The nanobody in this study covered a helical face of an ESAT-6-like protein from Mycobacteriaceae. Two stretches of the target made up that surface, mixing greasy side chains with polar and charged ones. Every structure and every change in binding described here came from computer prediction, with nothing measured at the bench.

The target sequence: MSLRVTADELEQHAVFADSVANQLIDRHMKLAGRMTDLLSSGWTGAGADACQAAWDEWNEGFRLMIQGLTDEAQALQLASTAYRNSDTDAATRLHDAGTQL

The starting nanobody: QVQLVETGGGLVQPGGSLKLSCAASGSTSDILVTGWYRQAPGKQRELVATMYFNGNKKSEDSVKGRFTISRDNAKNTVYLQMNSLKPEDTAVYYCNAWDLDSPFPQYWGQGTQVTVSS

Modelled complex:
Amino acid sequence: MSLRVTADELEQHAVFADSVANQLIDRHMKLAGRMTDLLSSGWTGAGADACQAAWDEWNEGFRLMIQGLTDEAQALQLASTAYRNSDTDAATRLHDAGTQL
Amino acid sequence: QVQLVETGGGLVQPGGSLKLSCAASGSTSDILVTGWYRQAPGKQRELVATMYFNGNKKSEDSVKGRFTISRDNAKNTVYLQMNSLKPEDTAVYYCNAWDLDSPFPQYWGQGTQVTVSS
Repeated sequence: MSLRVTADELEQHAVFADSVANQLIDRHMKLAGRMTDLLSSGWTGAGADACQAAWDEWNEGFRLMIQGLTDEAQALQLASTAYRNSDTDAATRLHDAGTQL
Repeated sequence: QVQLVETGGGLVQPGGSLKLSCAASGSTSDILVTGWYRQAPGKQRELVATMYFNGNKKSEDSVKGRFTISRDNAKNTVYLQMNSLKPEDTAVYYCNAWDLDSPFPQYWGQGTQVTVSS
């Protein structure tokens, strides 16, 4: 299989990563609402403390995952832009070389 | 800490328009999502529109085509443009913000009343 990529494919992957981030945010919002209800319900004890700690750890992991997805989307968009500029420059040089002959 | 203040509510006739503002102040740089919710008397609070940190946005089906969320980053303000208002849109409208700091604190404004009546 060829390993060549296009600027359009890179942009499509960037849009997909942003879409995944938004979908994960939507699902997290629903989960956070349920977890807030549970943890503010008056539930106490070692189990509630462990649940609170796990929820805090999950939130930190979620934050890092969203930052990672948006960083990747930005990197893919920048690569797509750079790839288009390089292809344009190459096409321009080929055109110029042809007219100079 | 983020403080949210809603403005722009009021009394409007059916078919009219209003533009709500949600001005954010404080530590606003990490806001992940801003949303508009509404709560009619005797009903549960419901989400009507969402603005994501990456600029994506959506309006929920109940208001799709009539309500549009937008943002002015220079003013730290999110707007809800409400067109073709109906009596069933009568509610207290709240803005909400989530930030990425852990834990996820949710910030709510105090709400602004929208009344659609003849």

Residues are numbered sequentially along each chain, with no antibody numbering scheme. Each mutant was built on the best design so far, the baseline, and compared with it.

The first mutant combined Y52N and N54R in CDR2. The binder's Y52 had rested against target N22, I25 and D26, hydrogen bonding to D26, while N54 had hydrogen bonded to target N22. The pair was predicted to be deleterious. No reliable pose emerged, so neither replacement could be singled out.

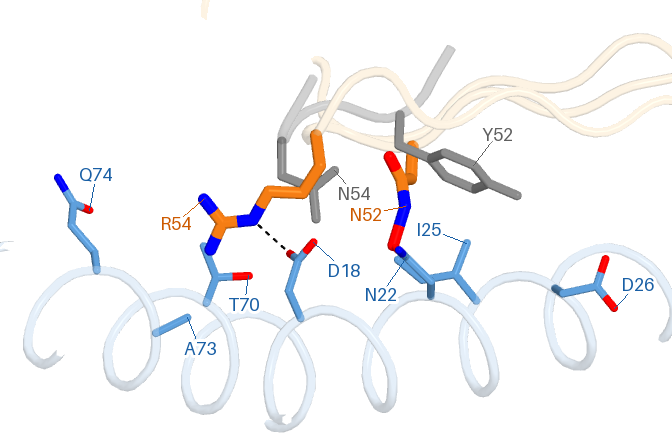
Y52N and N54R near target N22, I25 and D26, with old side chains in gray, new ones in orange and target residues in blue. Throughout, dashed lines are the polar contacts of just the one model drawn; the text goes by what most predictions agree on, which may be fewer bonds.

In CDR3 came L100I and P103R. The leucine had leaned on target R63, and the proline had only grazed target D56 and N59. The modelled interaction got stronger, and this mutant became the baseline. I100 reached target F62 as well as R63, while R103 found no consistent partner in this model. Isoleucine's branching may have fitted the aromatic neighbor better, though the two replacements were not separated.

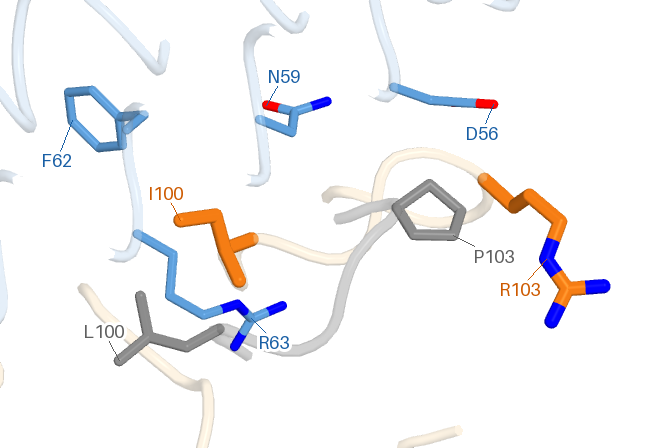
L100I and P103R with target D56, N59, F62 and R63.

W98F shrank a CDR3 ring that, in the new baseline, touched only target M29. It was computed to be favorable and was kept. The phenylalanine lay against target H28, M29 and A32, suggesting that the smaller ring settled more easily onto this patch.

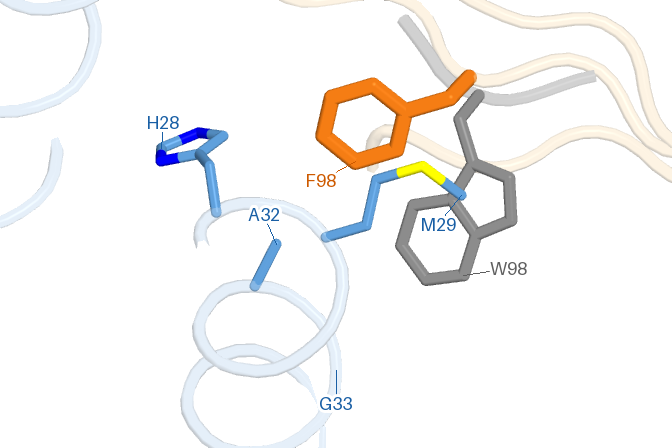
W98F beside target H28, M29 and A32.

Y52L was paired with F104N, removing the tyrosine over target N22, I25 and D26 and a CDR3 ring then resting on target T36. This mutant was far inferior by the score. Its placement was too uncertain to read contacts from, and the loss of either ring could have been responsible.

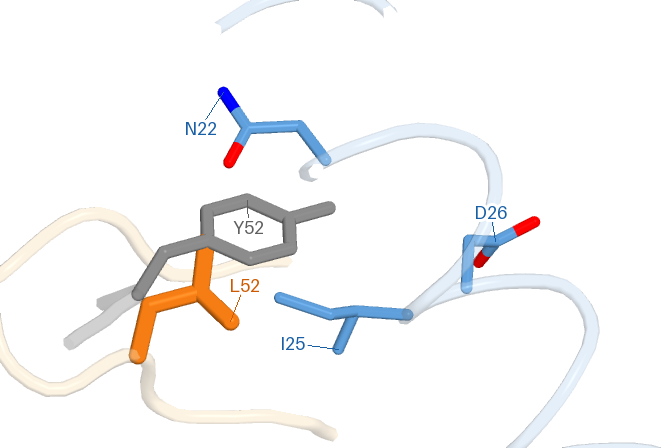
Y52L next to target N22, I25 and D26.

Y52W alone put a larger aromatic in place of the tyrosine that hydrogen bonded to target D26. The modelled interaction got much weaker. In a different pose, the tryptophan still touched target I25 and D26, but its hydrogen bond went to N22. The site seemed to favor tyrosine's particular shape, with a hydroxyl at the tip that can donate to a carboxylate.

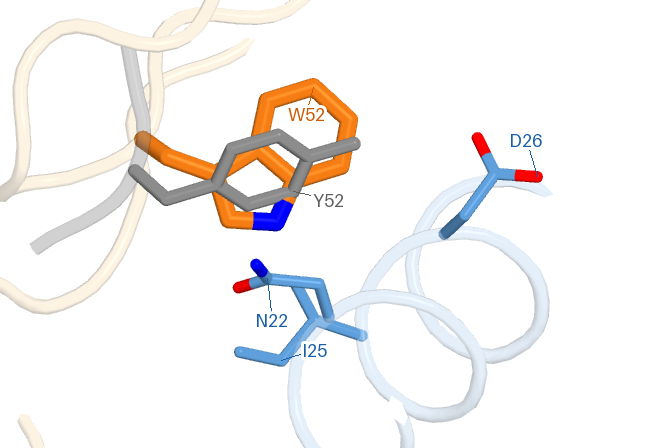
Y52W with target N22, I25 and D26.

F53S and R103T followed. The binder's F53 had covered target I25, I66 and T70, and R103 now lay against target Q52. Together they were predicted to be strongly deleterious. Neither short, polar side chain held a contact, although the binder's I100 picked up target N59. Lost hydrophobic cover at 53 and lost reach at 103 were both plausible causes.

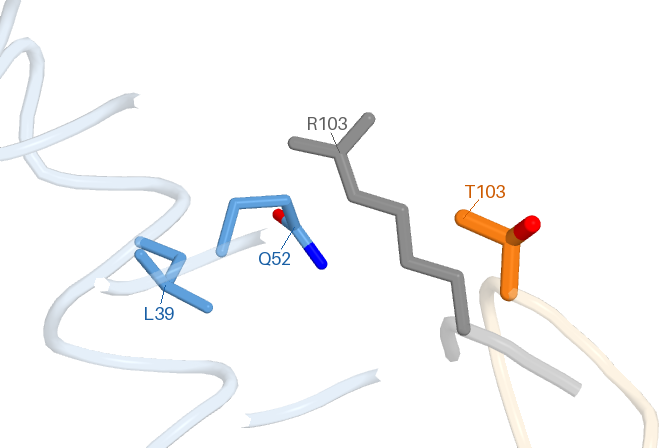
R103T near target L39 and Q52.

Another CDR3 mutant carried R103F and P105T, replacing the arginine on target Q52 and a proline that skimmed target A32 and T36. It was computed to be highly unfavorable. F103 sat against target H28, F62 and R63, and T105 had no lasting contact. Meanwhile, the binder's I100 lost target F62, F98 lost target A32, and N54 lost a hydrogen bond to the backbone of target D18. The new ring may have competed for the patch used by I100, or removing the proline may have reshaped the loop.

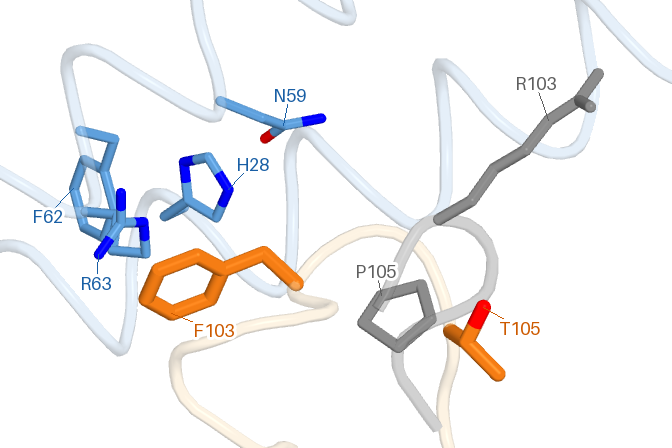
R103F and P105T with target H28, F62 and R63, the old binder laid onto the new pose.

R103W by itself exchanged the arginine at target Q52 for a bulky, uncharged ring. The result was far inferior by the score. The tryptophan found no stable contact and the pose shifted, pulling the binder's N54 off the backbone of target D18 and its N56 off target N22. A rigid aromatic apparently suited this polar spot poorly, with effects reaching as far as CDR2.

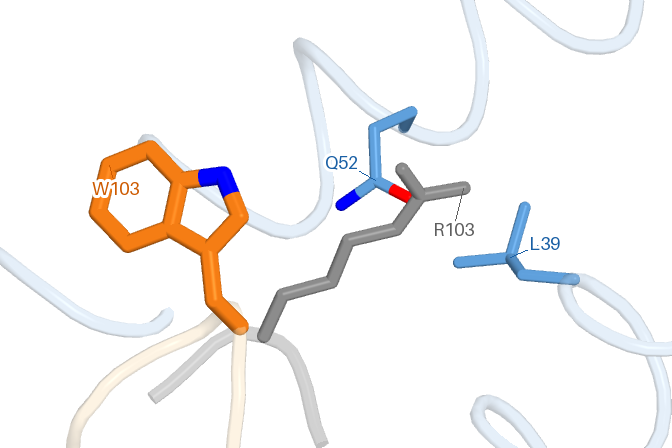
R103W near target L39 and Q52.

Y52V and F53Y altered the neighboring CDR2 rings, one spanning target N22, I25 and D26, the other I25, I66 and T70. The modelled interaction weakened sharply. The binder took up another pose, with V52 touching only target I25 and Y53 only T70. Valine cannot supply the hydrogen bond to D26, which probably mattered, but the added hydroxyl at 53 may have contributed.

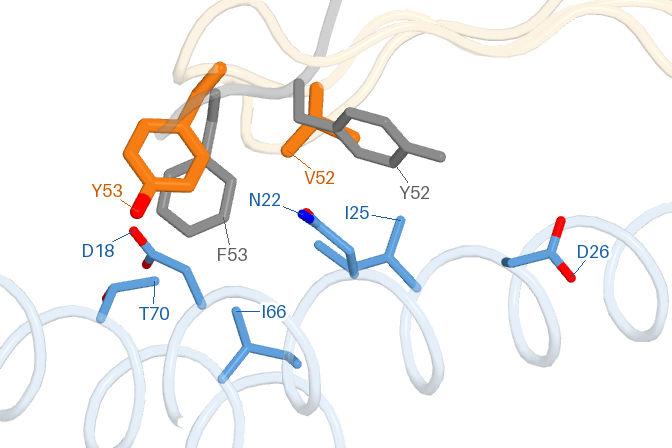
Y52V and F53Y among target N22, I25, D26, I66 and T70.

In CDR1, V33H replaced a valine nestled against target M29. It was predicted to be very deleterious, and the model could not place the binder with confidence. A larger, polar imidazole was presumably a poor match for a close contact with methionine.

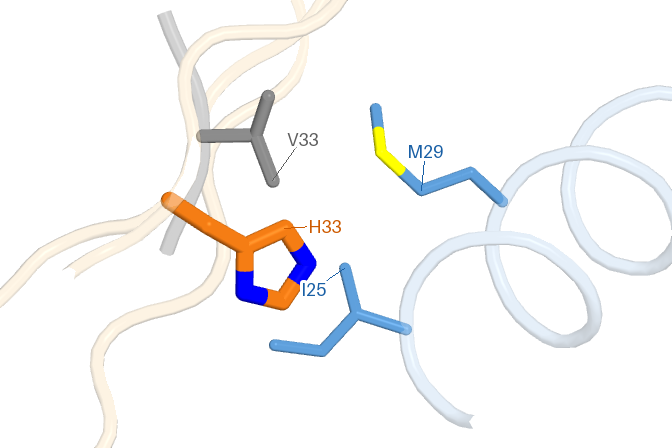
V33H beside target I25 and M29.

F98I substituted a branched aliphatic side chain for the ring on target H28, M29 and A32. This was computed to be strongly unfavorable and gave no dependable pose. Since tryptophan and phenylalanine had both been accommodated, the patch appeared to need a flat aromatic face, beyond simple hydrophobicity.

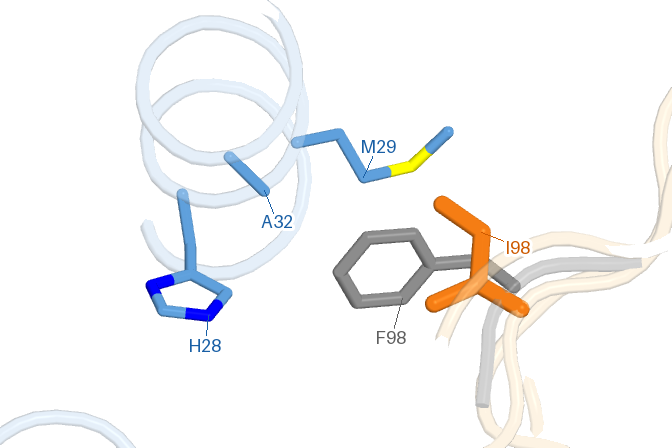
F98I with target H28, M29 and A32, the mutant laid onto the earlier design's pose.

F53V and N56S shortened two CDR2 side chains, the phenylalanine on target I25, I66 and T70 and the asparagine against target N22. The mutant was superior by the score and became the baseline. V53 only brushed target I25 and I66, but S56 hydrogen bonded to N22. The binder's N54 also gained a hydrogen bond to target D18, L32 met target F62, and I100 met target N59. Less bulk may have let the loops seat better, though neither replacement could be credited alone. Evidently the ring at 53 was dispensable.

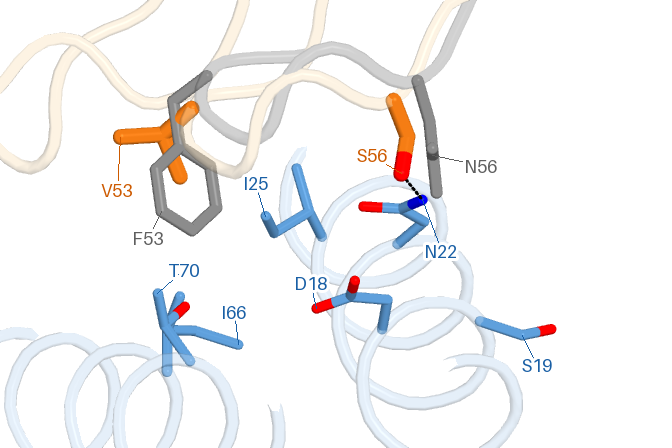
F53V and N56S with target D18, N22, I25, I66 and T70.

Next were V53L and N54T. The valine had made just glancing contact, whereas the asparagine had hydrogen bonded to target N22 and to both the side chain and backbone of target D18. The pair was predicted to be neutral and was not kept. L53 filled in against target I25, I66 and T70. T54 still touched D18 but hydrogen bonded only to N22, and the binder's I100 left target H28. Added packing and lost hydrogen bonds may have cancelled out.

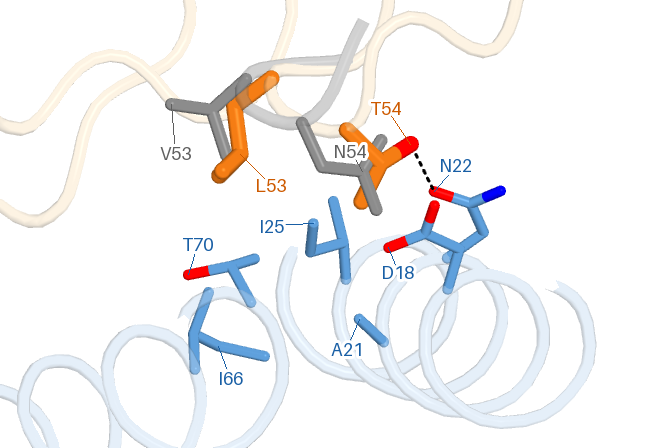
V53L and N54T with target D18, N22, I25, I66 and T70.

Y52V returned alongside N54R, replacing the tyrosine bonded to target D26 and the asparagine bonded to target D18 and N22. The modelled interaction got far weaker, with no trustworthy pose. Arginine might look like a natural partner for D18, but in both mutants that carried it, Y52 was also gone, so its own effect remained unknown.

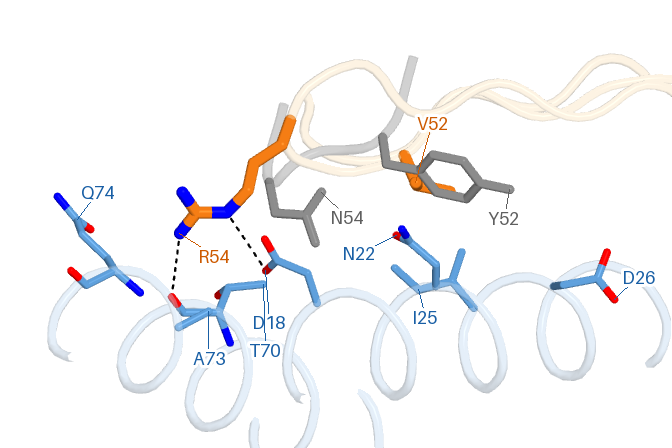
Y52V and N54R near target D18, N22, I25 and D26.

S56G and I100V trimmed the serine bonded to target N22 and the isoleucine lying across target H28, N59, F62 and R63. The score was about level, and the baseline stood. G56 hardly reached N22, and V100 kept only N59 and R63. The lost contacts seemed to cost little, suggesting some latitude at both positions.

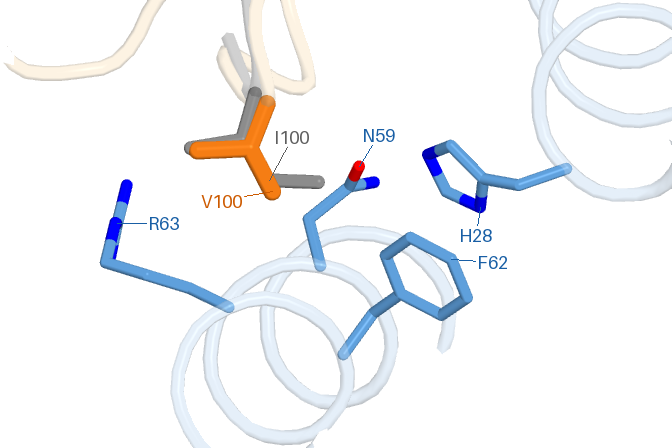
I100V with target H28, N59, F62 and R63.

D101S and Q106D changed two CDR3 residues that had no regular contact with the target. They were predicted to be beneficial and were carried forward. Neither new side chain engaged the target either. The binder's F104 gained target T36, while I100 lost target F62 and S102 lost hydrogen bonds to target W55 and D56. These contacts did not explain the gain, although moving a negative charge along the loop could have altered its shape.

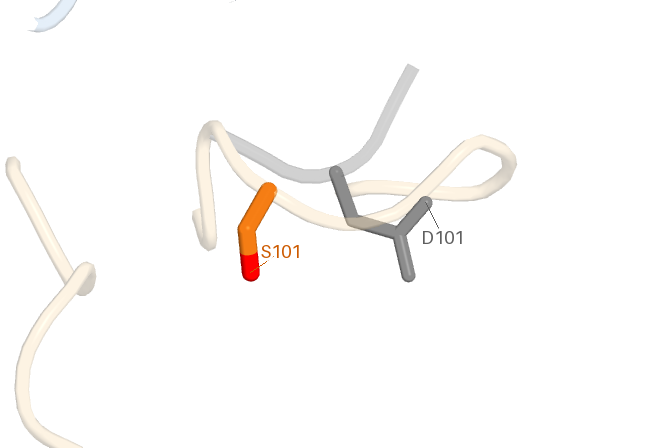
D101S, with no target residue close enough to be drawn.

L32V shortened a CDR1 leucine that bridged target I25 and F62. It was computed to be markedly unfavorable. The valine kept I25 but missed F62, and the binder's I100 came away from target H28 and N59. Leucine's extra reach probably tied the two stretches of the site together and helped position CDR3.

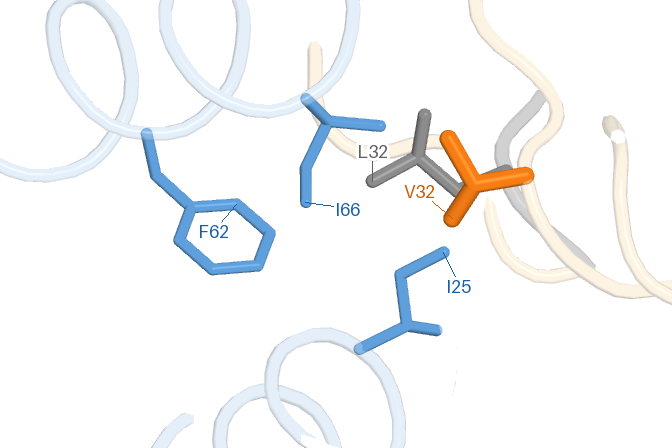
L32V with target I25, F62 and I66.

D30G and K57T replaced a CDR1 aspartate that just skirted target R63 and a CDR2 lysine with no settled contact. The modelled interaction was essentially unchanged, and the pair was not retained. Neither new residue held onto the target, though the binder's I100 regained target F62. Both positions appeared peripheral.

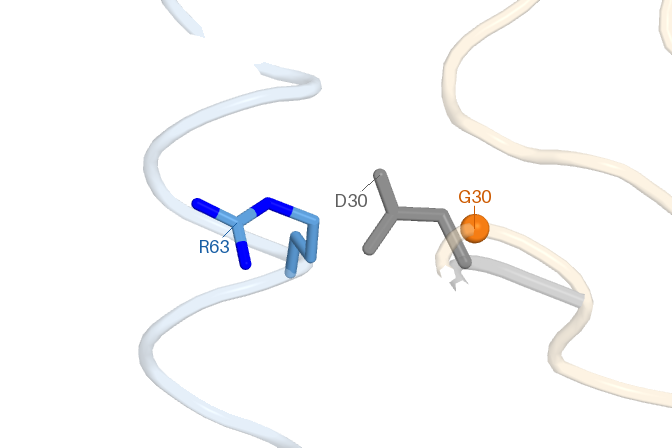
D30G near target R63.

The best design overall therefore carried F53V, N56S, W98F, L100I, D101S, P103R and Q106D. It was far superior to the start by the score, and its interface was predicted with confidence.

Its sequence: QVQLVETGGGLVQPGGSLKLSCAASGSTSDILVTGWYRQAPGKQRELVATMYVNGSKKSEDSVKGRFTISRDNAKNTVYLQMNSLKPEDTAVYYCNAFDISSRFPDYWGQGTQVTVSS

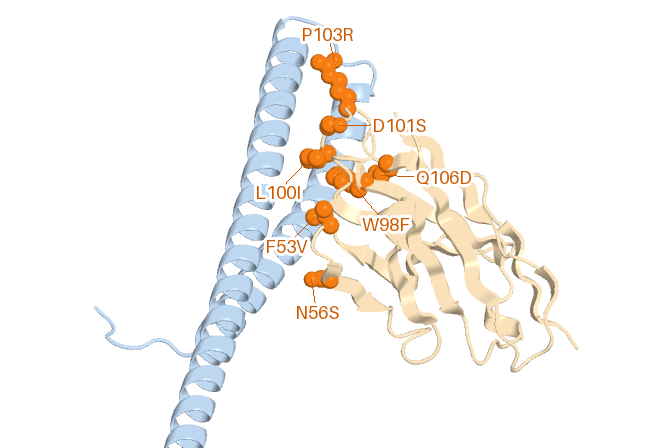
The final complex, with the target in pale blue, the binder in pale orange and the side chains that differ from the start as orange spheres.

For this target, the predictions favored close-fitting hydrophobic side chains at the center of the site: the binder's L32 across target I25 and F62, V33 on target M29, and F98 over target H28, M29 and A32. At the polar end, they favored Y52 hydrogen bonded to target D26, with the binder's K58 forming a salt bridge to the same aspartate. Small polar residues at binder positions 54 and 56 suited target D18 and N22. In CDR3, the final model placed I100 against target H28, N59 and R63, and F104 on target T36 and S40. R103 lay along target Q52 and formed a salt bridge with target D56.

The modelled interface tolerated valine or leucine at binder position 53, isoleucine or valine at 100, and changes at 30, 54, 56 and 57, in the pairs tried. The predictions argued against replacing Y52, shortening L32, putting histidine at 33, giving up the ring at 98 or placing an aromatic at 103.